Researcher: The target is a TMEM205-like domain-containing protein from Puccinia, possibly just one domain of it. Its site is a helical surface with a connecting loop, and the binder is an antibody Fv.

Target: MTRVTLASLIEVGLSPRSIFNLALGVNVGSAVWVSTIGGVILYKNAPRPLFGNLQAKLLPQYFKMTAGLSALMLGIHFKLGSSLHRSCNGCSDSTYVLRYLLATMTVSSLVNLFYVGPKTTEIMFARHELEAAENKSYDQEDASDRMKQLNKQFSKLHGISSGLNLIGFLVPSIFLGLWTGEYGLF

Starting heavy (HC) and light (LC) chains: VH: EVQLVESGGGLVQPGGSLRLSCAASGFTGSSKYIHWVRQAPGKGLEWVAEFNTVVDLAYYADSVKGRFTISADTSKNTAYLQMNSLRAEDTAVYYCARHQKEKKNGRLFIFLAYWGQGTLVTVSS VL: DIQMTQSPSSLSASVGDRVTITCRASQSVSNYLAWYQQKPGKAPKLLIYSASNLLSGVPSRFSGSRSGTDFTLTISSLQPEDFATYYCQQGYSYPETFGQGTKVEIK

Predicted complex (target, then binder):
């Protein structure tokens, strides 16, 4: 390009490919942060009631953003089809792989946003309430059976939520990012 | 004002079925634990079942396990006890009871603080 | 299952007497013990929770204590309205269980 104008910079920046790339970057970056660094720092540095309250506010926003951005990327994929791929020798099946990755990411975030995440949060707050009522921590040996059942259900749902985010979202998003770098998907 | 009102009691033959209801009103906090407690005529109290609405799990006394099912309809603020394969020893007044946290001196507690008036179930051949 | 054994099964007392009712758990229930009062034809009424805490609105003549698996309800000066049946209940382990009751009668 021999001339750069404000109009040409805006056209490139607002292109479907540029929006797809930006959404991918935000999805990967936020998933890495939430899953590895931000969550751990909050857990280690906040009293457990504050940690739970903050996560109850932060995680729904994270799932909204990742579900929305993943759905946007999927929509761009369907609009552009094979024209989204610039060059890829032997990538005749890349359209189906990209579609499956984006669909998996979108569904995983939606399930967390609407079902597994809210239920995990509900059980966590019920556990906090029960701890206050019994004047015991949930992990004490002499905690009631009622407390132990909440712990069991929390661990189950938290594991499902984390698995959806890790395997259903983070891993596919990293693979897509690597694929972009190797095959010039953008 | 918090109120629990039981209904659905009556006379039924052995082997029959009956469904009790517990309508709750005046609750402003969340009590997530609903109990049924029964008392045979002239006898003591017997815990029957608890429903935990947070995890949708039910717990039963051994004497009723497999025959009774506790459930709740949160849209109607009503709990139910479905009683099947009724026996003469199931004859009792059935109370609905709920845990309620009490905010006194900043303390919270979970105990059966709210009770209905009871509904009589008679199982007689 | 945790069994709750109350003693005595019944007692006769006069107004003004000090009354003591005991409840023994077959295994530890920590402090998950409640005391209820029931008058004929009425639903039970919660008196004491967490072994020793008096529910708001319950007269101060009622008190509860714990020693290991032994729990005690004490009425320091019995009043006419205190003639009733008293029950303990453990809330530690499913199934939750009541004691068999102690009937307090006029002598």
């Amino acid at each position: 390009m021999t001339r750069v104008t404000l109009a040409s910079l805006i056209e490139v920046g607002l292109s479907p490919r540029s929006i797809f790339n930006l959404a991918l970057g935000v999805n990967v970056g936020s998933a890495v942060w939430v899953s590895t660094i931000g969550g751990v720092i909050l857990y280690k540095n906040a009293p457990r009631p504050l940690f739970g309250n903050l996560q109850a506010k932060l995680l729904p926003q994270y799932f909204k953003m990742t579900a929305g951005l993943s759905a946007l990327m999927l929509g761009i994929h369907f609009k552009l089809g094979s024209s989204l791929h610039r060059s890829c020798n032997g990538c005749s099946d890349s359209t189906y792989v990209l579609r499956y990755l984006l669909a998996t990411m979108t569904v995983s975030s939606l399930v967390n946003l609407f079902y597994v995440g809210p239920k995990t949060t509900e059980i966590m707050f019920a556990r906090h309430e029960l701890e206050a009522a019994e004047n015991k921590s949930y992990d004490q040996e002499d905690a009631s059976d009622r407390m132990k059942q909440l712990n069991k259900q929390f661990s189950k749902l938290h594991g499902i939520s984390s698995g959806l985010n890790l395997i259903g979202f983070l891993v596919p998003s990293i693979f897509l990012g690597l694929w972009t770098g190797e095959y010039g998907l953008f | 004002e918090v109120q629990l009102v039981e209904s659905g009691g009556g006379l039924v033959q052995p082997g029959g079925s009956l469904r009790l209801s517990c309508a709750a009103s005046g609750f402003t906090g969340s009590s997530k634990y609903i109990h049924w407690v029964r008392q045979a005529p002239g006898k003591g109290l017997e815990w029957v079942a608890e429903f935990n609405t947070v995890v949708d799990l039910a717990y039963y006394a051994d004497s009723v396990k497999g025959r009774f099912t506790i459930s709740a309809d949160t849209s109607k603020n009503t709990a139910y006890l479905q009683m099947n394969s009724l026996r003469a020893e199931d004859t009792a007044v059935y109370y609905c009871a709920r845990h309620q946290k009490e905010k006194k001196n900043g303390r919270l507690f979970i105990f059966l603080a709210y009770w209905g008036q009871g509904t009589l179930v008679t199982v007689s051949s | 299952d945790i069994q709750m054994t109350q003693s005595p099964s019944s007692l006769s007392a006069s107004v003004g007497d000090r009354v003591t009712i005991t409840c023994r758990a077959s295994q530890s229930v920590s402090n998950y013990l409640a005391w209820y009062q029931q008058k004929p034809g009425k639903a039970p009424k919660l008196l004491i929770y967490s072994a020793s805490n008096l529910l708001s609105g319950v007269p101060s003549r009622f008190s509860g204590s714990r020693s290991g698996t032994d729990f005690t309800l004490t009425i320091s000066s019995l009043q006419p309205e205190d003639f009733a049946t008293y029950y303990c209940q453990q809330g530690y382990s499913y199934p939750e269980t009541f004691g068999q009751g102690t009937k307090v009668e006029i002598k």

Modeller: All structures and outcomes here are model predictions, untested by experiment. Numbering runs sequentially along each chain, and residues without HC or LC are the target's.

Researcher: The first trial is HC S30K/E50W. HC S30 has no steady contact, while HC E50 in CDR-H2 forms a salt bridge with R146. Does the variant hold on as well as the start?

Modeller: No, it is predicted to hold far less well. Its pose is uncertain, but tryptophan is bulky and cannot replace the salt bridge, a likely cost.

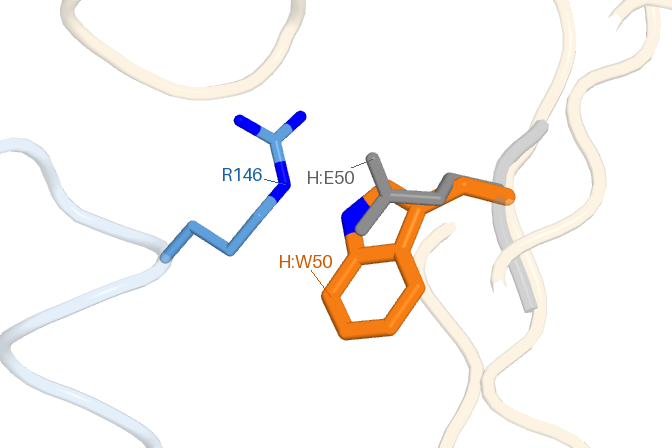
HC E50W near R146, laid onto the earlier pose, with old side chains gray, new ones orange and target residues blue. Dashes in these pictures mark polar contacts in a single prediction; the text counts only contacts that most of the models share.

Researcher: Take HC V54S/I110P with LC Y32R. HC V54 rests against E122, I123 and A126, HC I110 meets L130 and A133, and LC Y32 hydrogen-bonds to E134 and the S144 backbone. How does it fare?

Modeller: Far worse in the prediction, with no reliable pose. Three packing side chains change together, so none can be singled out.

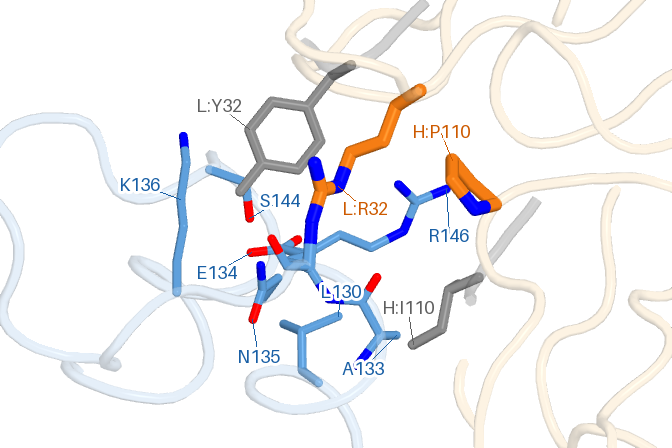
LC Y32R and HC I110P with L130, A133, E134 and S144.

Researcher: HC Y33 lies against R146, HC L57 against Q153, and LC Y32 against E134, K136 and S144. True or false: HC Y33D/L57F with LC Y32I costs binding.

Modeller: True, predicted binding falls. The placement is unsure, though losing two tyrosines' broad contact surfaces may matter.

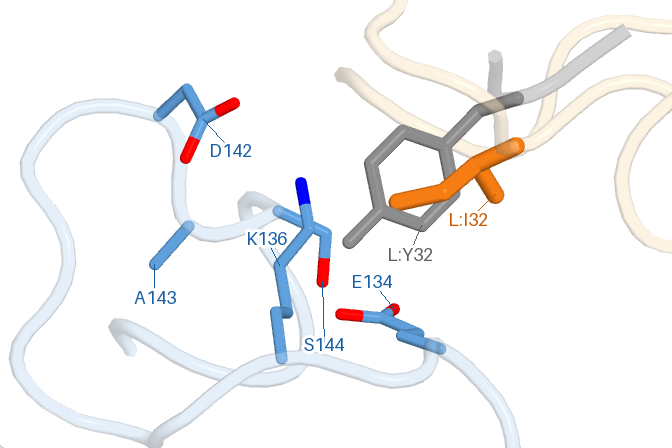
LC Y32I with E134, K136 and S144.

Researcher: HC T53 grazes K119, HC V54 has a backbone hydrogen bond to it, and LC S30 hydrogen-bonds to K136 and D142. What consequence does HC T53R/V54F with LC S30R have?

Modeller: Computed binding becomes much weaker, without a dependable pose. Phenylalanine may crowd the helix, and both arginines could land near target lysines.

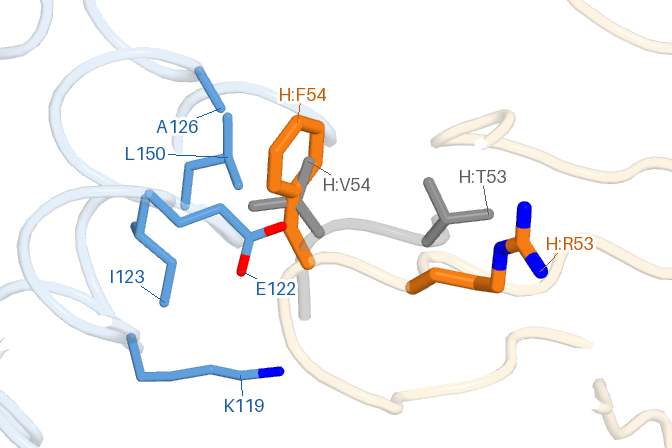
HC T53R/V54F with K119, E122, I123 and A126.

Researcher: HC H99 brushes R146, HC K101 pairs with E129, and LC E96 pairs with R146. Does HC H99N/K101R with LC E96R stick better?

Modeller: No, modelled binding is far worse and the pose unresolved. Turning an acidic partner of R146 positive plausibly replaces attraction with repulsion.

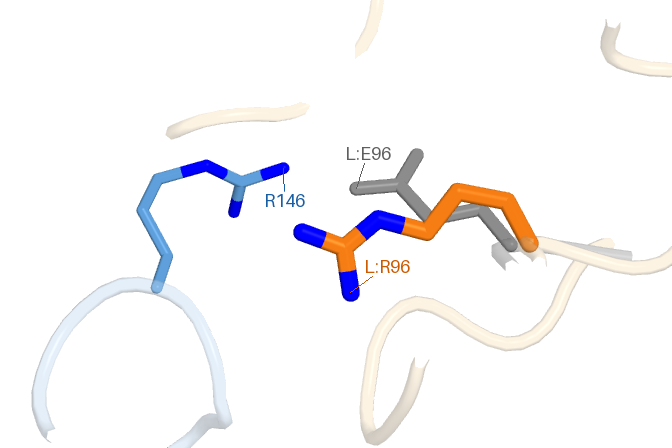
LC E96R near R146, laid onto the earlier pose.

Researcher: HC E50T/F109L with LC Y32W changes an R146 salt bridge partner, a faint A133 contact and the tyrosine at E134. Does it hold as well?

Modeller: No, far less well by prediction, with no trustworthy pose. Threonine lacks the charge and tryptophan the hydroxyl, so either could contribute.

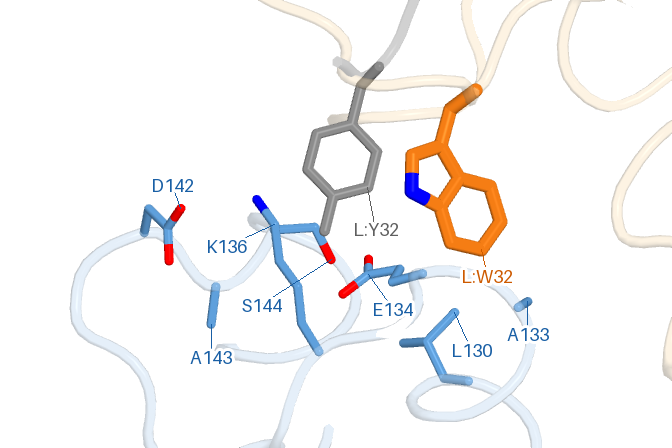
LC Y32W with E134, K136 and S144.

Researcher: HC E50P with LC Y92F alters that same bridge partner and a CDR-L3 tyrosine lying along D142, A143 and S144. How does it fare?

Modeller: It is predicted to fare far worse, and its position is unclear. I suspect the proline, which removes the charge and constrains the backbone.

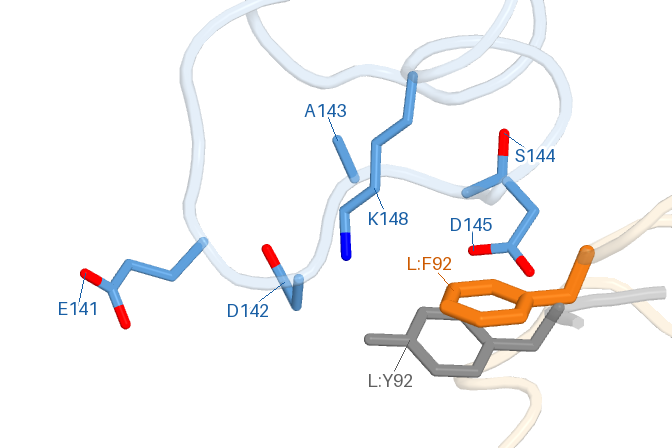
LC Y92F with D142, A143 and S144.

Researcher: HC G29 in CDR-H1 has no steady contact, and LC Y92 also bonds to D145, backbone to backbone. True or false: HC G29Y with LC Y92K costs binding.

Modeller: False, it gains predicted binding and becomes the running best. HC Y29 grazes E129, while LC K92 keeps the backbone bond and touches D142 and A143. HC R107 now meets N135 and HC Y59 hydrogen-bonds to Q149, though LC S93 loses its bond to D145. Lysine may suit this acidic loop despite nearby K148, but neither mutation is isolated.

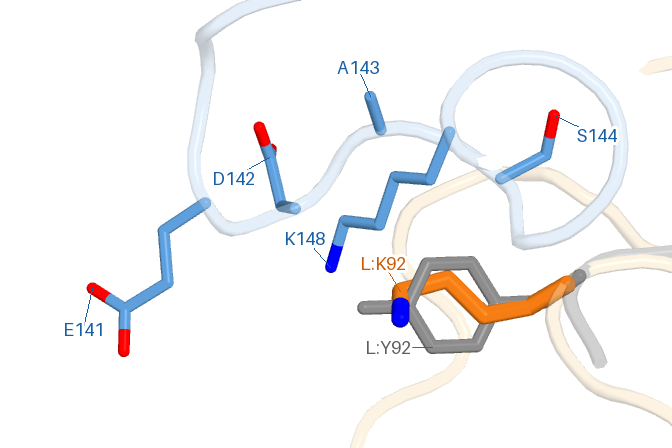
LC Y92K with D142, A143, S144 and K148.

Researcher: On that design, HC Y59 hydrogen-bonds to Q149 and HC L108 in CDR-H3 rests on A133. What does HC Y59I/L108I do?

Modeller: Predicted binding is essentially unchanged, so the running best stays. HC I59 still touches Q149, joined by HC L57, and HC I108 skims A132 and A133. The hydrogen bond seems dispensable.

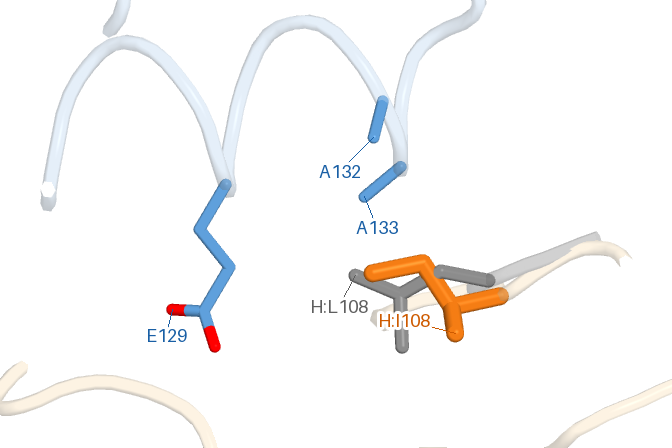
HC L108I with E129, A132 and A133.

Researcher: HC Y33 lies against R146, LC S30 bonds to K136, and LC G91 brushes S144 and R146. Does HC Y33W with LC S30V/G91H stick better?

Modeller: No, computed binding stays roughly level, and the mutations are dropped. HC W33 additionally reaches L130 and L150, and HC Y29 bonds to E129. LC V30 trades its bond for contact with D142, while LC H91 stays marginal. Gains and losses may cancel.

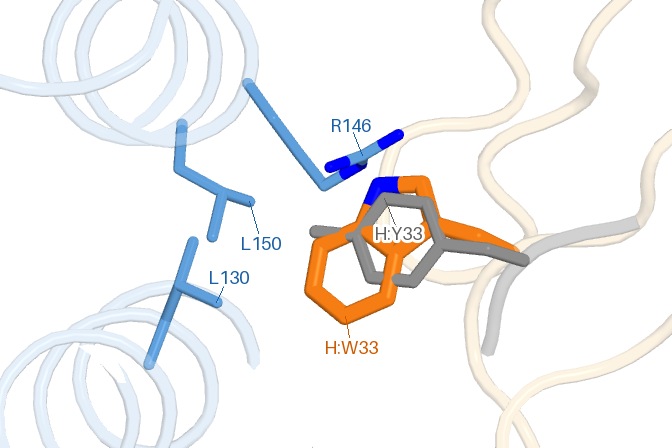
HC Y33W with L130, R146 and L150.

Researcher: HC I110 now touches E129 and A133, LC Y32 bonds to E134 and S144, and LC K92 touches D142 and A143. Does HC I110P with LC Y32R/K92T hold as well?

Modeller: No, the predicted hold is far weaker. LC R32 gains a salt bridge with E134 but loses K136 and the S144 bond. HC P110 keeps only A133, and LC T92 only its backbone bond. The new bridge apparently cannot repay the lost packing.

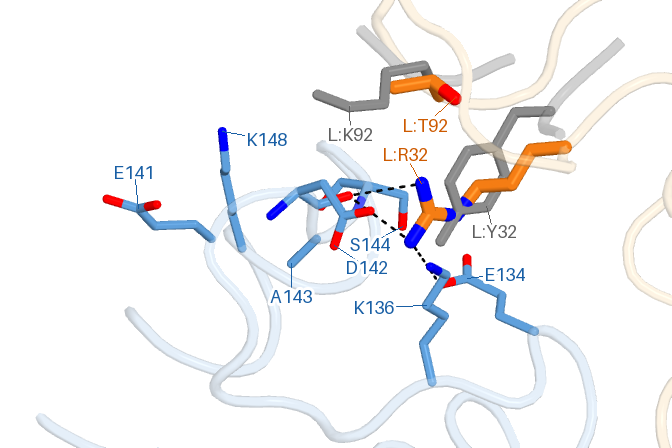
LC Y32R/K92T with E134, K136, D142, A143 and S144.

Researcher: HC R107 rests on N135, and LC Y32 in CDR-L1 spans E134, K136, A143 and S144. How does HC R107V with LC Y32K fare?

Modeller: Far worse, by prediction. HC V107 has no steady contact. LC K32 pairs with E134 but loses K136, A143 and the S144 bond. Again, charge seems a poor substitute for this tyrosine.

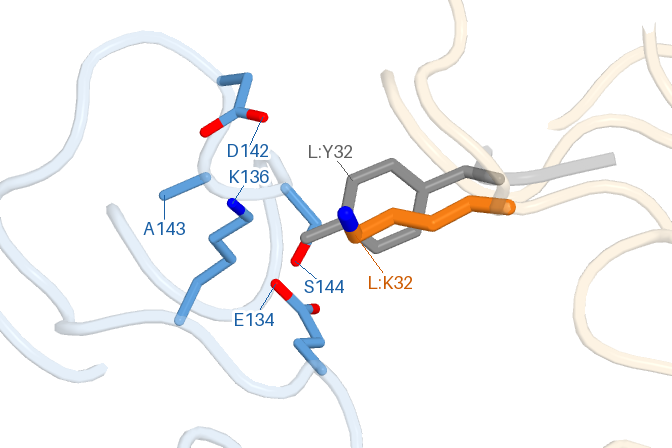
LC Y32K with E134, K136, A143 and S144.

Researcher: In CDR-H2, HC V55 touches I123 and Q153, and HC L57 touches Q153. LC G91 brushes S144 and R146. True or false: HC V55I/L57E with LC G91H costs binding.

Modeller: False, predicted binding improves, making this the running best. HC I55 adds Q149 and HC V54 reaches L150, although HC Y59 loses its hydrogen bond. HC E57 and LC H91 make only light contact. Fuller hydrophobic packing may explain the gain, but the credit cannot be divided.

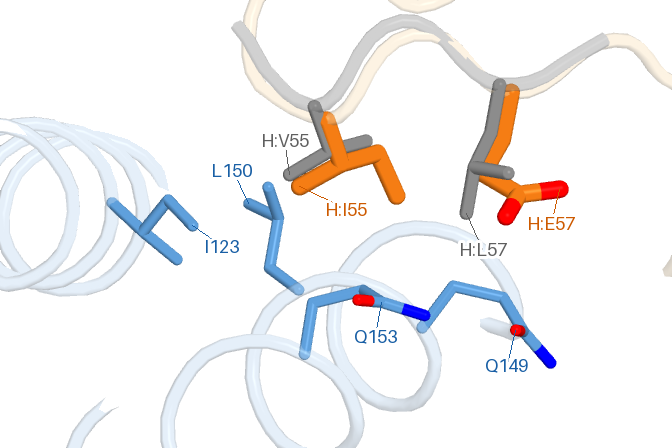
HC V55I/L57E with I123, Q149, L150 and Q153.

Researcher: From there, HC I110 touches E129 and A133, and LC E96 pairs with R146. What follows from HC I110V with LC E96T?

Modeller: Modelled binding becomes much weaker. HC V110 keeps only A133, LC T96 merely grazes R146, and packing thins elsewhere. A new backbone bond from LC H91 to R146 seemingly cannot replace the salt bridge.

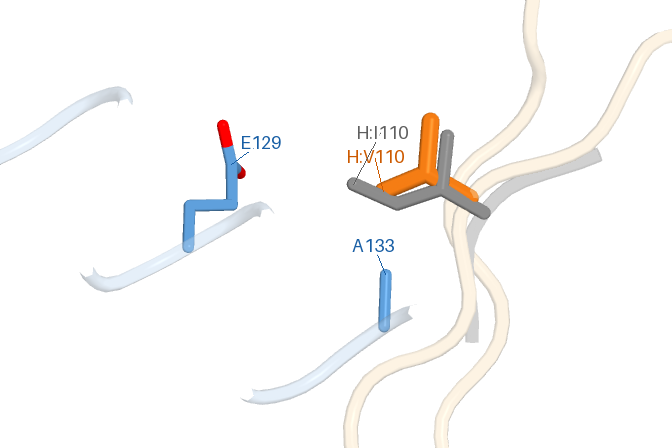
HC I110V with E129 and A133.

Researcher: HC H99D/I110L with LC E96Y changes those two positions plus the histidine brushing R146. Does it stick better?

Modeller: No, predicted binding is about the same, and the running best stands. HC L110 loses steady contact and LC Y96 only skims R146, but HC D99 forms a salt bridge with it. One acid may be substituting for another.

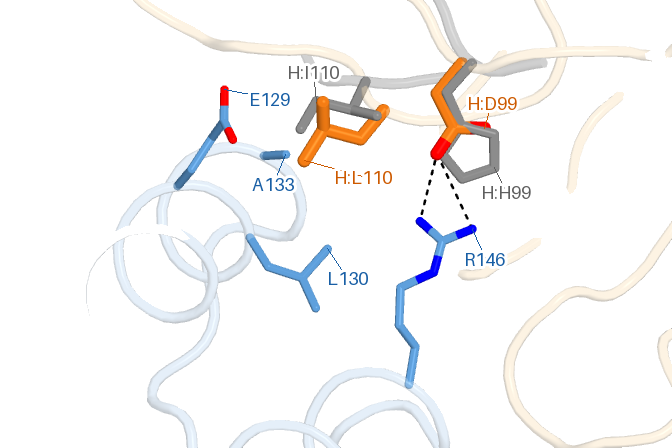
HC H99D/I110L with E129, A133 and R146.

Researcher: HC Y33 lies against R146, and LC S93 grazes D145. Does HC Y33L with LC S93K hold as well?

Modeller: No, less well in the prediction. HC L33 still touches R146 and LC K93 rests on D145, but HC V54 loses L150. An aromatic ring may suit arginine's flat end better, though the contacts leave that unclear.

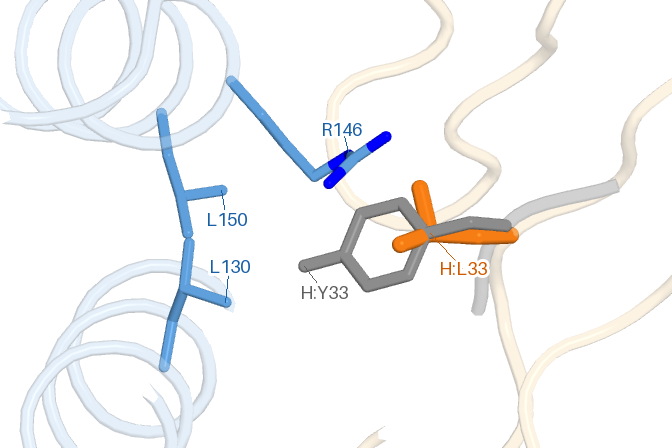
HC Y33L with L130, R146 and L150.

Researcher: HC K32 touches A126 and pairs with E129, HC I110 meets E129 and A133, and LC E96 pairs with R146. How does HC K32N/I110L with LC E96Y fare?

Modeller: It is predicted to fare worse. HC L110 keeps A133, while HC N32 and LC Y96 offer hydrogen bonds in place of salt bridges. Unlike the HC H99D variant, this one supplies no replacement charge, a plausible reason.

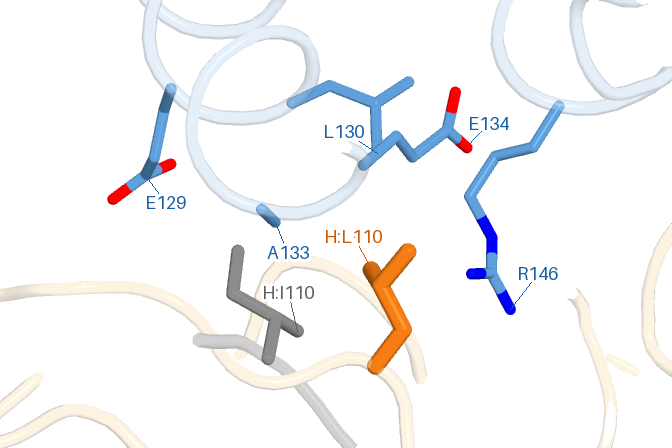
HC I110L with E129, L130 and A133.

Researcher: Which design is best overall?

Modeller: The one with HC G29Y/V55I/L57E and LC G91H/Y92K, confidently placed and predicted to bind far better than the start.

Its sequence is: VH: EVQLVESGGGLVQPGGSLRLSCAASGFTYSSKYIHWVRQAPGKGLEWVAEFNTVIDEAYYADSVKGRFTISADTSKNTAYLQMNSLRAEDTAVYYCARHQKEKKNGRLFIFLAYWGQGTLVTVSS VL: DIQMTQSPSSLSASVGDRVTITCRASQSVSNYLAWYQQKPGKAPKLLIYSASNLLSGVPSRFSGSRSGTDFTLTISSLQPEDFATYYCQQHKSYPETFGQGTKVEIK

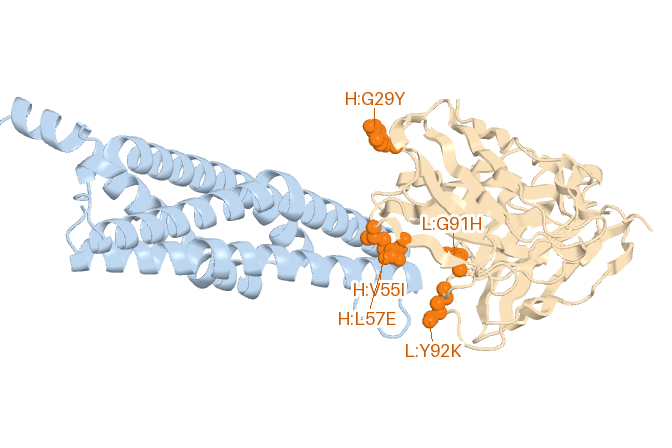
The final complex, target pale blue and binder pale orange, with side chains changed from the start as orange spheres.

Researcher: What does this target want from a binder?

Modeller: The predictions favor complementary charges with snug packing, though every trial combines mutations. R146 wants acids at HC 50 and LC 96, the latter perhaps replaceable by one at HC 99, plus an aromatic at HC 33. E129 pairs with lysines at HC 32 and 101. The surface around I123 suits branched hydrophobic residues at HC 54 and 55, and A133 meets similar ones at HC 108 and 110. Keep tyrosine at LC 32 for E134 and S144, and the backbone bonds from LC 92 and 94 to D145. Avoid positive charge facing R146, removing its acidic partners without replacement, and proline at HC 50 or 110.